# Side-chain swaps in a minibinder against DNA polymerase III subunit epsilon

The target was DNA polymerase III subunit epsilon from Megamonas, possibly a single domain of it. In bacteria, epsilon is the proofreading subunit of the replicative polymerase.

Target sequence: MVFRQDCIAFVDREPSVIFFDMEMTGGNTKYDEILQLSIIDLYKGVLFNEYIKPKRCKSWKDTESIHHITPQMVENCFTMSAFRRDIKNIFKHADMVVGYGIENDVRFMQKDHIYVGRNSILYDLQKSFSRIYSHDNNMPSLKSCANYCRCPNFGEVHNSLTDVYITVYCFIMMYGLDIPAWLNKAIKQN

The site combined strands, helices and loops into a hydrophobic patch bordered by polar and charged groups. The binder was a helical protein of 66 residues.

Starting design: MTEEEAVEELYELYREGVISRFELKMLVRMVRGGDYEFASQLAAYTLTKVPDEDLYRVYMRIRAQL

Here is the predicted structure of the unmutated complex.
């Protein structure tokens, strides 16, 4: 094999690609608050995964029945203020920010003064999947995307960490990317 | 520029070090799959990091599909 002298001019750079998802007390950015935030880097794995105590909301029975995050689970957690600097730094260094149906999630982040997509590509995998899965305006669920990609079990749905794992896997499968070692380990422990 | 010509140019750009392996795989798949909105965003972002006349032509072809 020839020495790679003729390839010295090539610069191999990889963009920082992060994925995020959250659980909230509800869908109204005016009144509702983030209860859980999970962020995964495509290459590094989990960067952030915390339950967050809301500053104002005391109960959220409608969404609690879905994500199972109780007021007791978060009563001794830090509020968003304690995490904001770390979260801002993660998004600041990202080249691409990915999620699944992320419009409302971005609004919640902006409410907490975390500006997603300011200097990065904001990529909604749900939009891309809808193009190959559906001909109408119905936006396919993350479960539908997971089934299409034959996604392994990463845990309980409606947990933001589980949902980010699913989103990462589906992104990799849809674009023919290499499965990183940290994700292979998670798949094998499934 | 045809889709095939655009894909061929993306492979050459990767070979020359203008785009990364990640960018190659994403752009080729998006162009072939008709995901022109995100393909144009990725190409435009990459151009801010590595200005290149051939990448710009691929970007313009993608843009024309919107």
């Amino acid at each position: 094999m020839v020495f790679r002298q003729d390839c010295i001019a090539f610069v191999d750079r990889e963009p920082s690609v992060i994925f995020f998802d959250m659980e909230m007390t509800g869908g109204n950015t005016k009144y509702d608050e983030i209860l859980q935030l999970s962020i995964i880097d495509l290459y590094k794995g989990v960067l952030f995964n915390e339950y967050i105590k809301p500053k104002r909301c005391k109960s959220w029975k409608d969404t609690e029945s879905i994500h199972h995050i109780t007021p007791q689970m978060v009563e001794n957690c830090f509020t968003m203020s304690a995490f904001r600097r770390d979260i801002k730094n993660i998004f600041k260094h990202a080249d691409m920010v990915v999620g699944y149906g992320i419009e409302n999630d971005v609004r919640f982040m902006q409410k907490d003064h975390i500006y997603v997509g300011r200097n990065s590509i904001l990529y909604d995998l749900q939009k891309s999947f809808s193009r190959i899965y559906s001909h109408d305006n119905n936006m396919p669920s993350l479960k539908s995307c997971a089934n299409y990609c034959r996604c392994p079990n990463f845990g309980e749905v409606h947990n933001s960490l589980t949902d980010v794992y699913i989103t990462v896997y589906c992104f990799i499968m849809m674009y023919g990317l290499d499965i990183p070692a940290w994700l292979n380990k998670a798949i094998k422990q499934n | 520029m045809t889709e095939e010509e655009a894909v061929e140019e993306l492979y050459e750009l990767y070979r020359e070090g203008v785009i990364s392996r990640f960018e190659l795989k994403m752009l080729v798949r998006m162009v072939r799959g008709g995901d022109y909105e995100f393909a144009s965003q990725l190409a435009a972002y990459t151009l801010t990091k590595v200005p290149d006349e051939d990448l710009y032509r691929v970007y313009m072809r993608i843009r024309a599909q919107l």

At the start, F22, M26 and M30 on binder helix 2 covered a surface that included target V17, M96, Y123, F171 and Y175. From helix 3, binder F38 rested against target Y123, while binder L42 and Y45 met target I121. All structures and effects on binding described here were computed, not measured. Each trial made one swap in the working design, the best variant up to that point, and was compared with it.

## Trial 1: F38Y

Swapping F38 on binder helix 3 for tyrosine raised computed binding. Both rings lay against target Y123, but tyrosine also formed a hydrogen bond to the backbone of target D124. The hydroxyl probably added a polar anchor without sacrificing the aromatic fit. F38Y was carried into the working design.

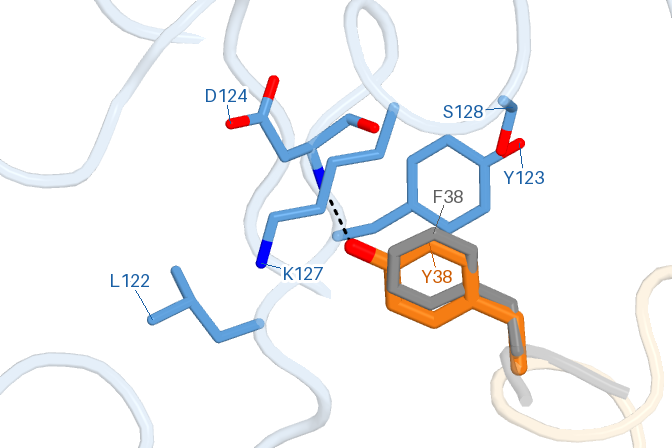
F38Y with the old side chain in gray, the new one in orange, and target residues including Y123, D124 and S128 in blue. Only one of the repeated predictions is pictured each time, with dashes for its possible hydrogen bonds; the text goes by what most predictions agree on, which may be fewer bonds.

## Trial 2: D35F

D35F, in a binder loop, was predicted to destabilize the complex severely. The aspartate had made a hydrogen bond to target S128, which phenylalanine cannot do. The variant could not be placed reliably on the target, so a mismatch between the bulky ring and its polar surroundings was only a likely explanation. D35 stayed.

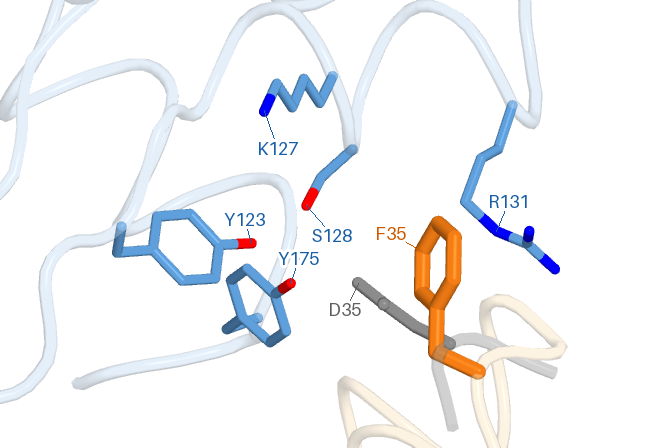
D35F laid onto the earlier design's pose, near target K127, S128 and R131.

## Trial 3: Y45K

With lysine replacing Y45 on binder helix 3, computed binding was about the same. Both side chains lay against target D95 and I121. Lysine exchanged the hydrogen bond to D95 for a salt bridge and also bonded to the backbone of target N119. Elsewhere, binder Q41 met target I121, and binder K49 paired with target D95. These gains may simply have balanced the loss of the ring, and the working design kept Y45.

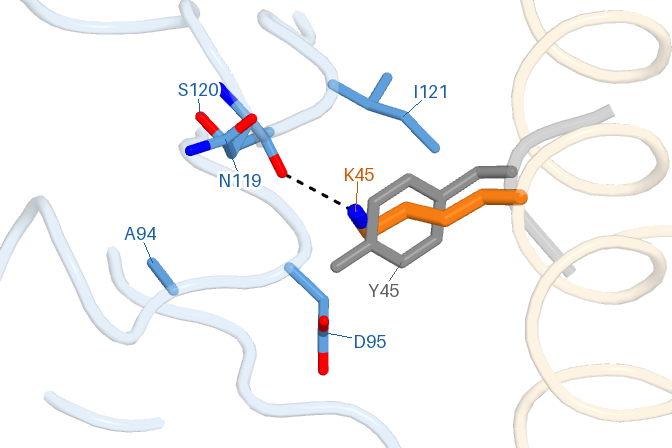
Y45K beside target D95, N119 and I121.

## Trial 4: G34Y

Tyrosine in place of the binder's loop residue G34 gave a far poorer predicted binder. The glycine backbone had been hydrogen-bonded to target R131, and no dependable binding geometry emerged for the variant. Glycine allows backbone angles and close approaches that larger residues resist, and the loop may have needed either. The swap was dropped.

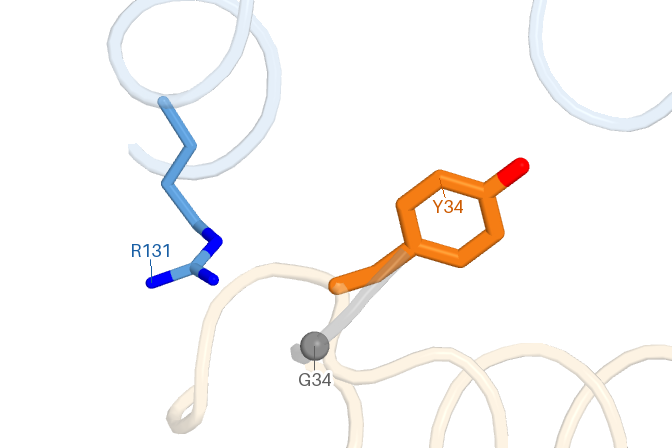
G34Y superimposed on the earlier design's pose, with target R131.

## Trial 5: Y38I

Computed binding fell steeply when binder Y38 became isoleucine. Tyrosine had supplied both contact with target Y123 and a hydrogen bond to target D124, whereas the variant's position on the target was uncertain. Isoleucine has neither ring nor hydroxyl, and its branched shape may have fitted badly. Y38 was retained.

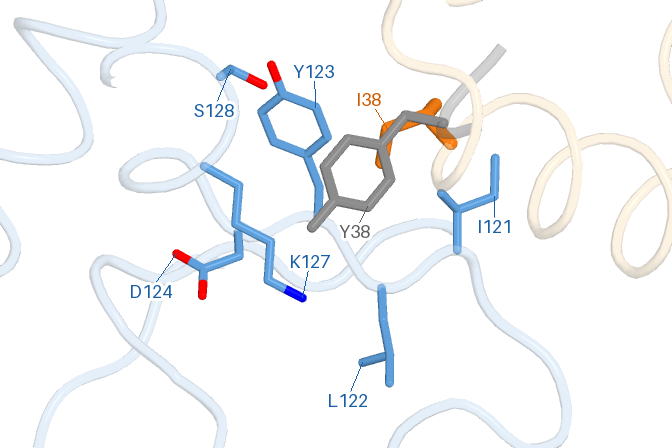
Y38I with target I121, Y123, D124 and their neighbors.

## Trial 6: S20D

The binder loop swap S20D was predicted to destabilize the complex strongly. Serine had only grazed target R13, E14 and P15, and aspartate made similarly faint contact with target V11, R13 and P15. Binder K49 gained a salt bridge to target D95, and binder P51 reached target F3. The contacts did not explain the loss, though a new negative charge near target E14 was one possible cause. Serine remained.

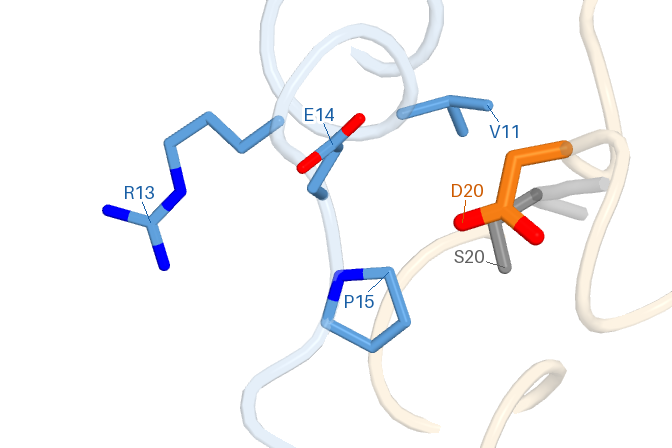
S20D near target V11, R13, E14 and P15.

## Trial 7: S40A

Changing S40 on binder helix 3 to alanine left computed binding essentially unchanged. Neither residue held a lasting contact with the target. Alanine generally favors helices, but that brought no evident benefit here, and the swap was not carried forward.

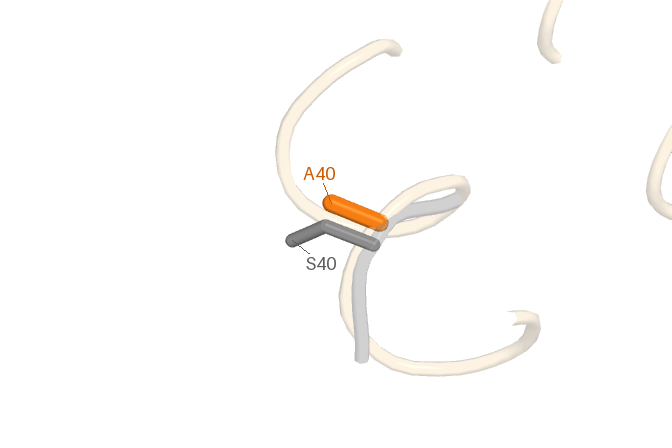
S40A, with no target residue close enough to be drawn.

## Trial 8: R29K

R29K, on binder helix 2, produced about as good a predicted binder as the working design. Lysine preserved the contact with target Y175 but lost arginine's hydrogen bond to the backbone of target M174. This suggested that the bond contributed little on balance. The working design was left as it was.

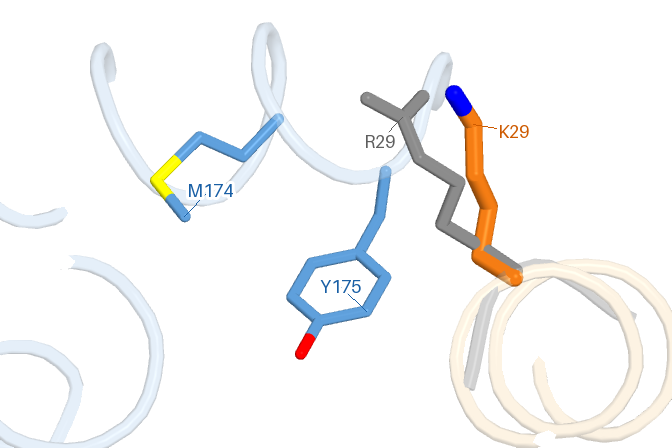
R29K alongside target M174 and Y175.

## Trial 9: Y38A

Computed binding went down when binder Y38 was replaced with alanine. The methyl group still touched target Y123, but the hydrogen bond to target D124 was gone. Binder D35, E37 and Y45 picked up contacts with target I132, R131 and S120, respectively. A small residue may have let the interface resettle, which would explain a milder loss than with isoleucine. Tyrosine stayed in place.

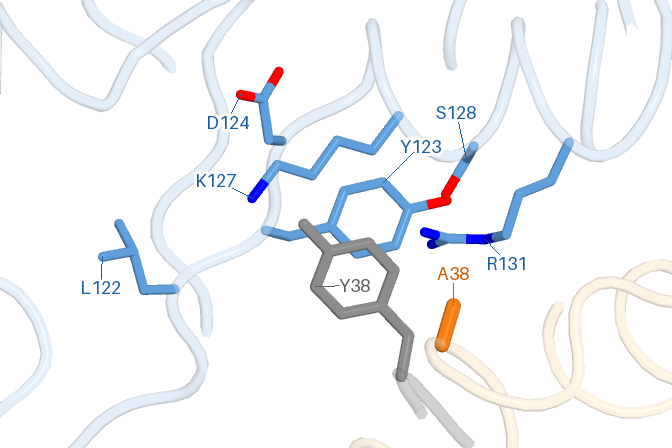
Y38A with target Y123, D124, S128 and R131.

## Trial 10: K49D

Reversing the charge at K49 on binder helix 3, with K49D, made a much poorer predicted binder. The lysine had no persistent target contact in the working design, and the variant yielded no trustworthy pose, so contacts gave no direct explanation. K49 had, however, paired with target D95 in the Y45K and S20D variants. A positive charge may therefore have suited this neighborhood, where an aspartate could be repelled. K49 was kept.

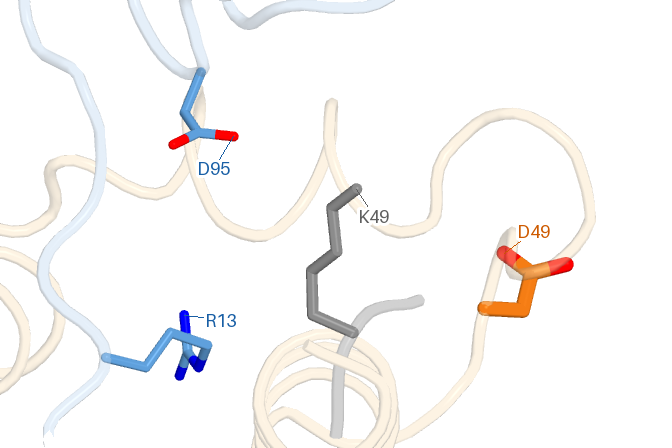
K49D overlaid on the earlier design's pose, near target R13 and D95.

## Trial 11: G33Y

G33Y, on binder helix 2, was predicted neither to stabilize nor to destabilize the complex appreciably. Glycine's backbone hydrogen bond to target R131 gave way to tyrosine contacts with target I132 and Y175, plus a hydrogen bond to the backbone of target M174. Unlike neighboring position 34, this one accommodated a ring, but the trade appeared even and was not adopted.

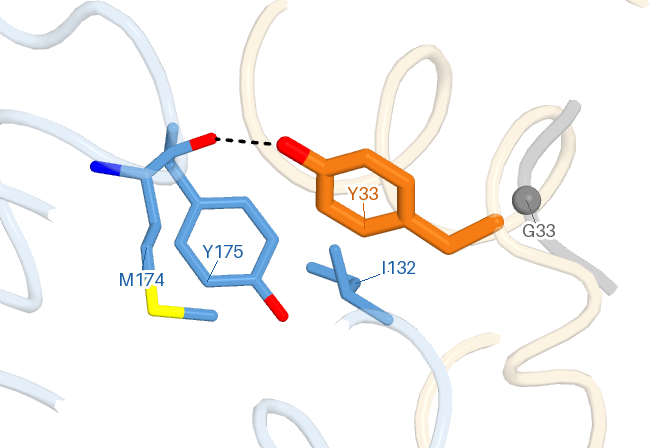
G33Y beside target I132, M174 and Y175.

## Trial 12: Q41F

Putting phenylalanine at Q41 on binder helix 3 sent computed binding sharply down. Glutamine had only brushed target I121 and L122, and the variant could not be positioned with confidence. Although those neighbors were hydrophobic, there may have been too little room for a rigid ring. The working design retained Q41.

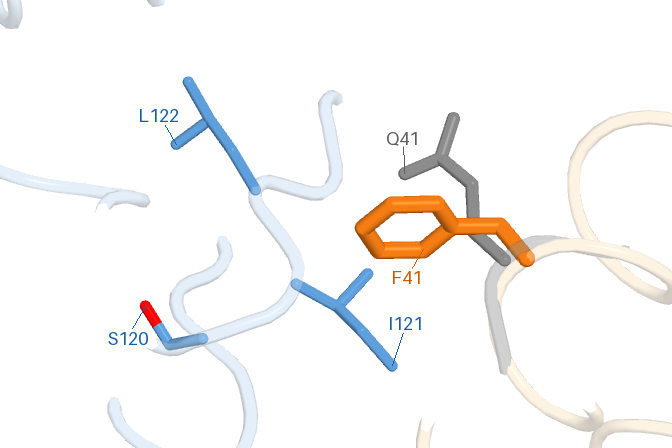
Q41F laid onto the earlier design's pose, with target S120, I121 and L122.

## Trial 13: Y38L

Leucine at binder position 38 was predicted to destabilize the complex greatly. It still touched target Y123 but could not hydrogen-bond to target D124. Binder M30 also lost its contact with target Y123, and binder D35 lost its bond to target S128, although binder K25 gained a salt bridge to target D178. Since leucine and isoleucine both cost more than alanine, ill-fitting bulk seemed more disruptive here than a small side chain. Y38 again remained.

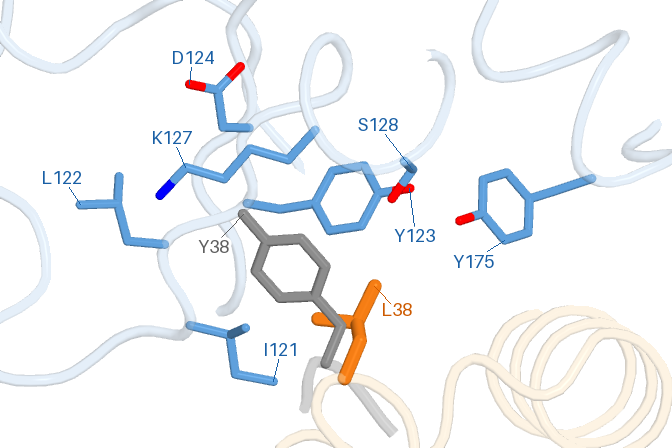
Y38L among target Y123, D124, S128 and Y175.

## Trial 14: K49Y

Replacing binder K49 with tyrosine caused a large drop in computed binding. There was no stable lysine contact to lose and no reliable variant pose to inspect, leaving the cause uncertain. With both an acidic and a neutral replacement faring badly, loss of the positive charge was a more plausible shared reason than repulsion alone. The swap was set aside.

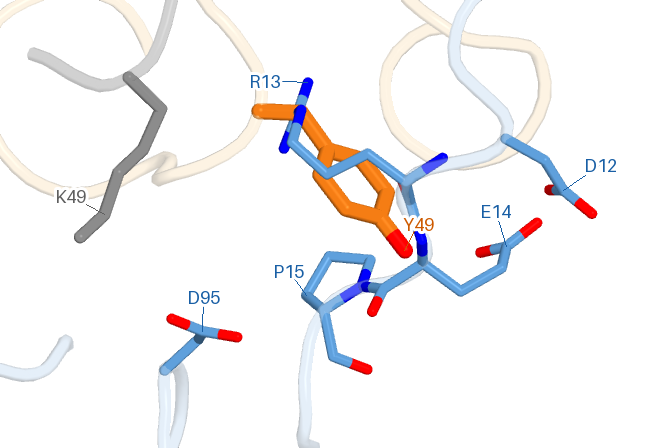
K49Y superimposed on the earlier design's pose, near target D12, R13, E14 and D95.

## Trial 15: R29V

Valine in place of R29 on binder helix 2 gave a better predicted binder. It kept the contact with target Y175 and gave up the hydrogen bond to target M174. Binder M26 additionally reached target M96 and Y123, and binder D35 settled against target S128. Lysine had lost the same bond without benefit, so the gain may have come from a compact, uncharged side chain letting the helix sit more snugly. R29V joined F38Y in the working design.

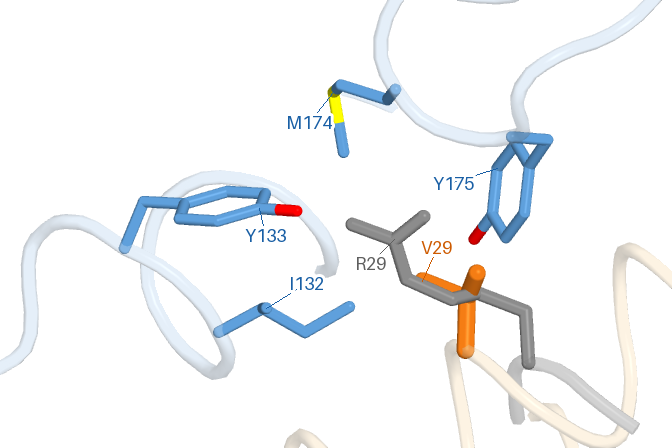
R29V with target I132, Y133, M174 and Y175.

## Trial 16: E37R

E37R, on binder helix 3, lowered computed binding. Glutamate had lain against target R131 and formed a salt bridge with it, whereas arginine put two positive charges close together. Exchanging attraction for repulsion probably outweighed a new contact between binder Y38 and target S128. E37 was kept.

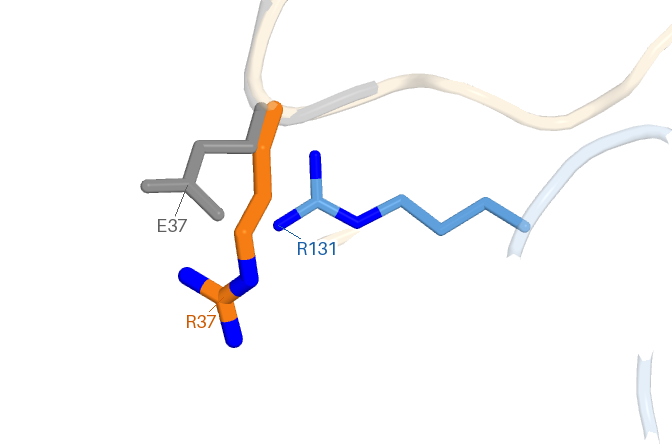
E37R next to target R131.

## The design with F38Y and R29V

The best variant in the series carried F38Y and R29V. It was a far better predicted binder than the starting design, and its interface was modelled with confidence.

Final design: MTEEEAVEELYELYREGVISRFELKMLVVMVRGGDYEYASQLAAYTLTKVPDEDLYRVYMRIRAQL

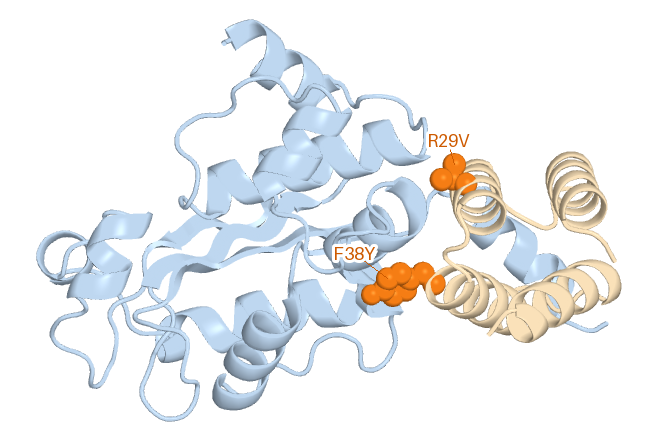
The whole final complex, with the target in pale blue, the binder in pale orange, and the side chains from F38Y and R29V as orange spheres.

## What the predictions favored

The modelled interface centered on hydrophobic side chains. Binder F22, M26 and M30 covered the patch around target M96, Y123, F171 and Y175, while binder L42 and Y45 covered target I121. At the edge, binder R21 paired with target D178 and binder K25 bonded to the backbone of target G176. Of these binder positions only 45 was varied, and it accepted lysine.

The predictions favored tyrosine at binder position 38, where it combined a ring against target Y123 with a hydrogen bond to the target backbone. At position 29 they favored compact valine over long basic residues. Around target S128 and R131, they favored keeping binder G34 and the acidic D35 and E37.

They argued against aliphatic residues at binder position 38, the aromatic residues tried at 34, 35, 41 and 49, aspartate at 20 or 49, and arginine at 37. Binder S20, Q41 and K49 were worth preserving despite little direct contact, while extra contacts at 33 and 45 brought no predicted gain. Shape and local charge appeared to guide computed binding more than the sheer number of contacts did.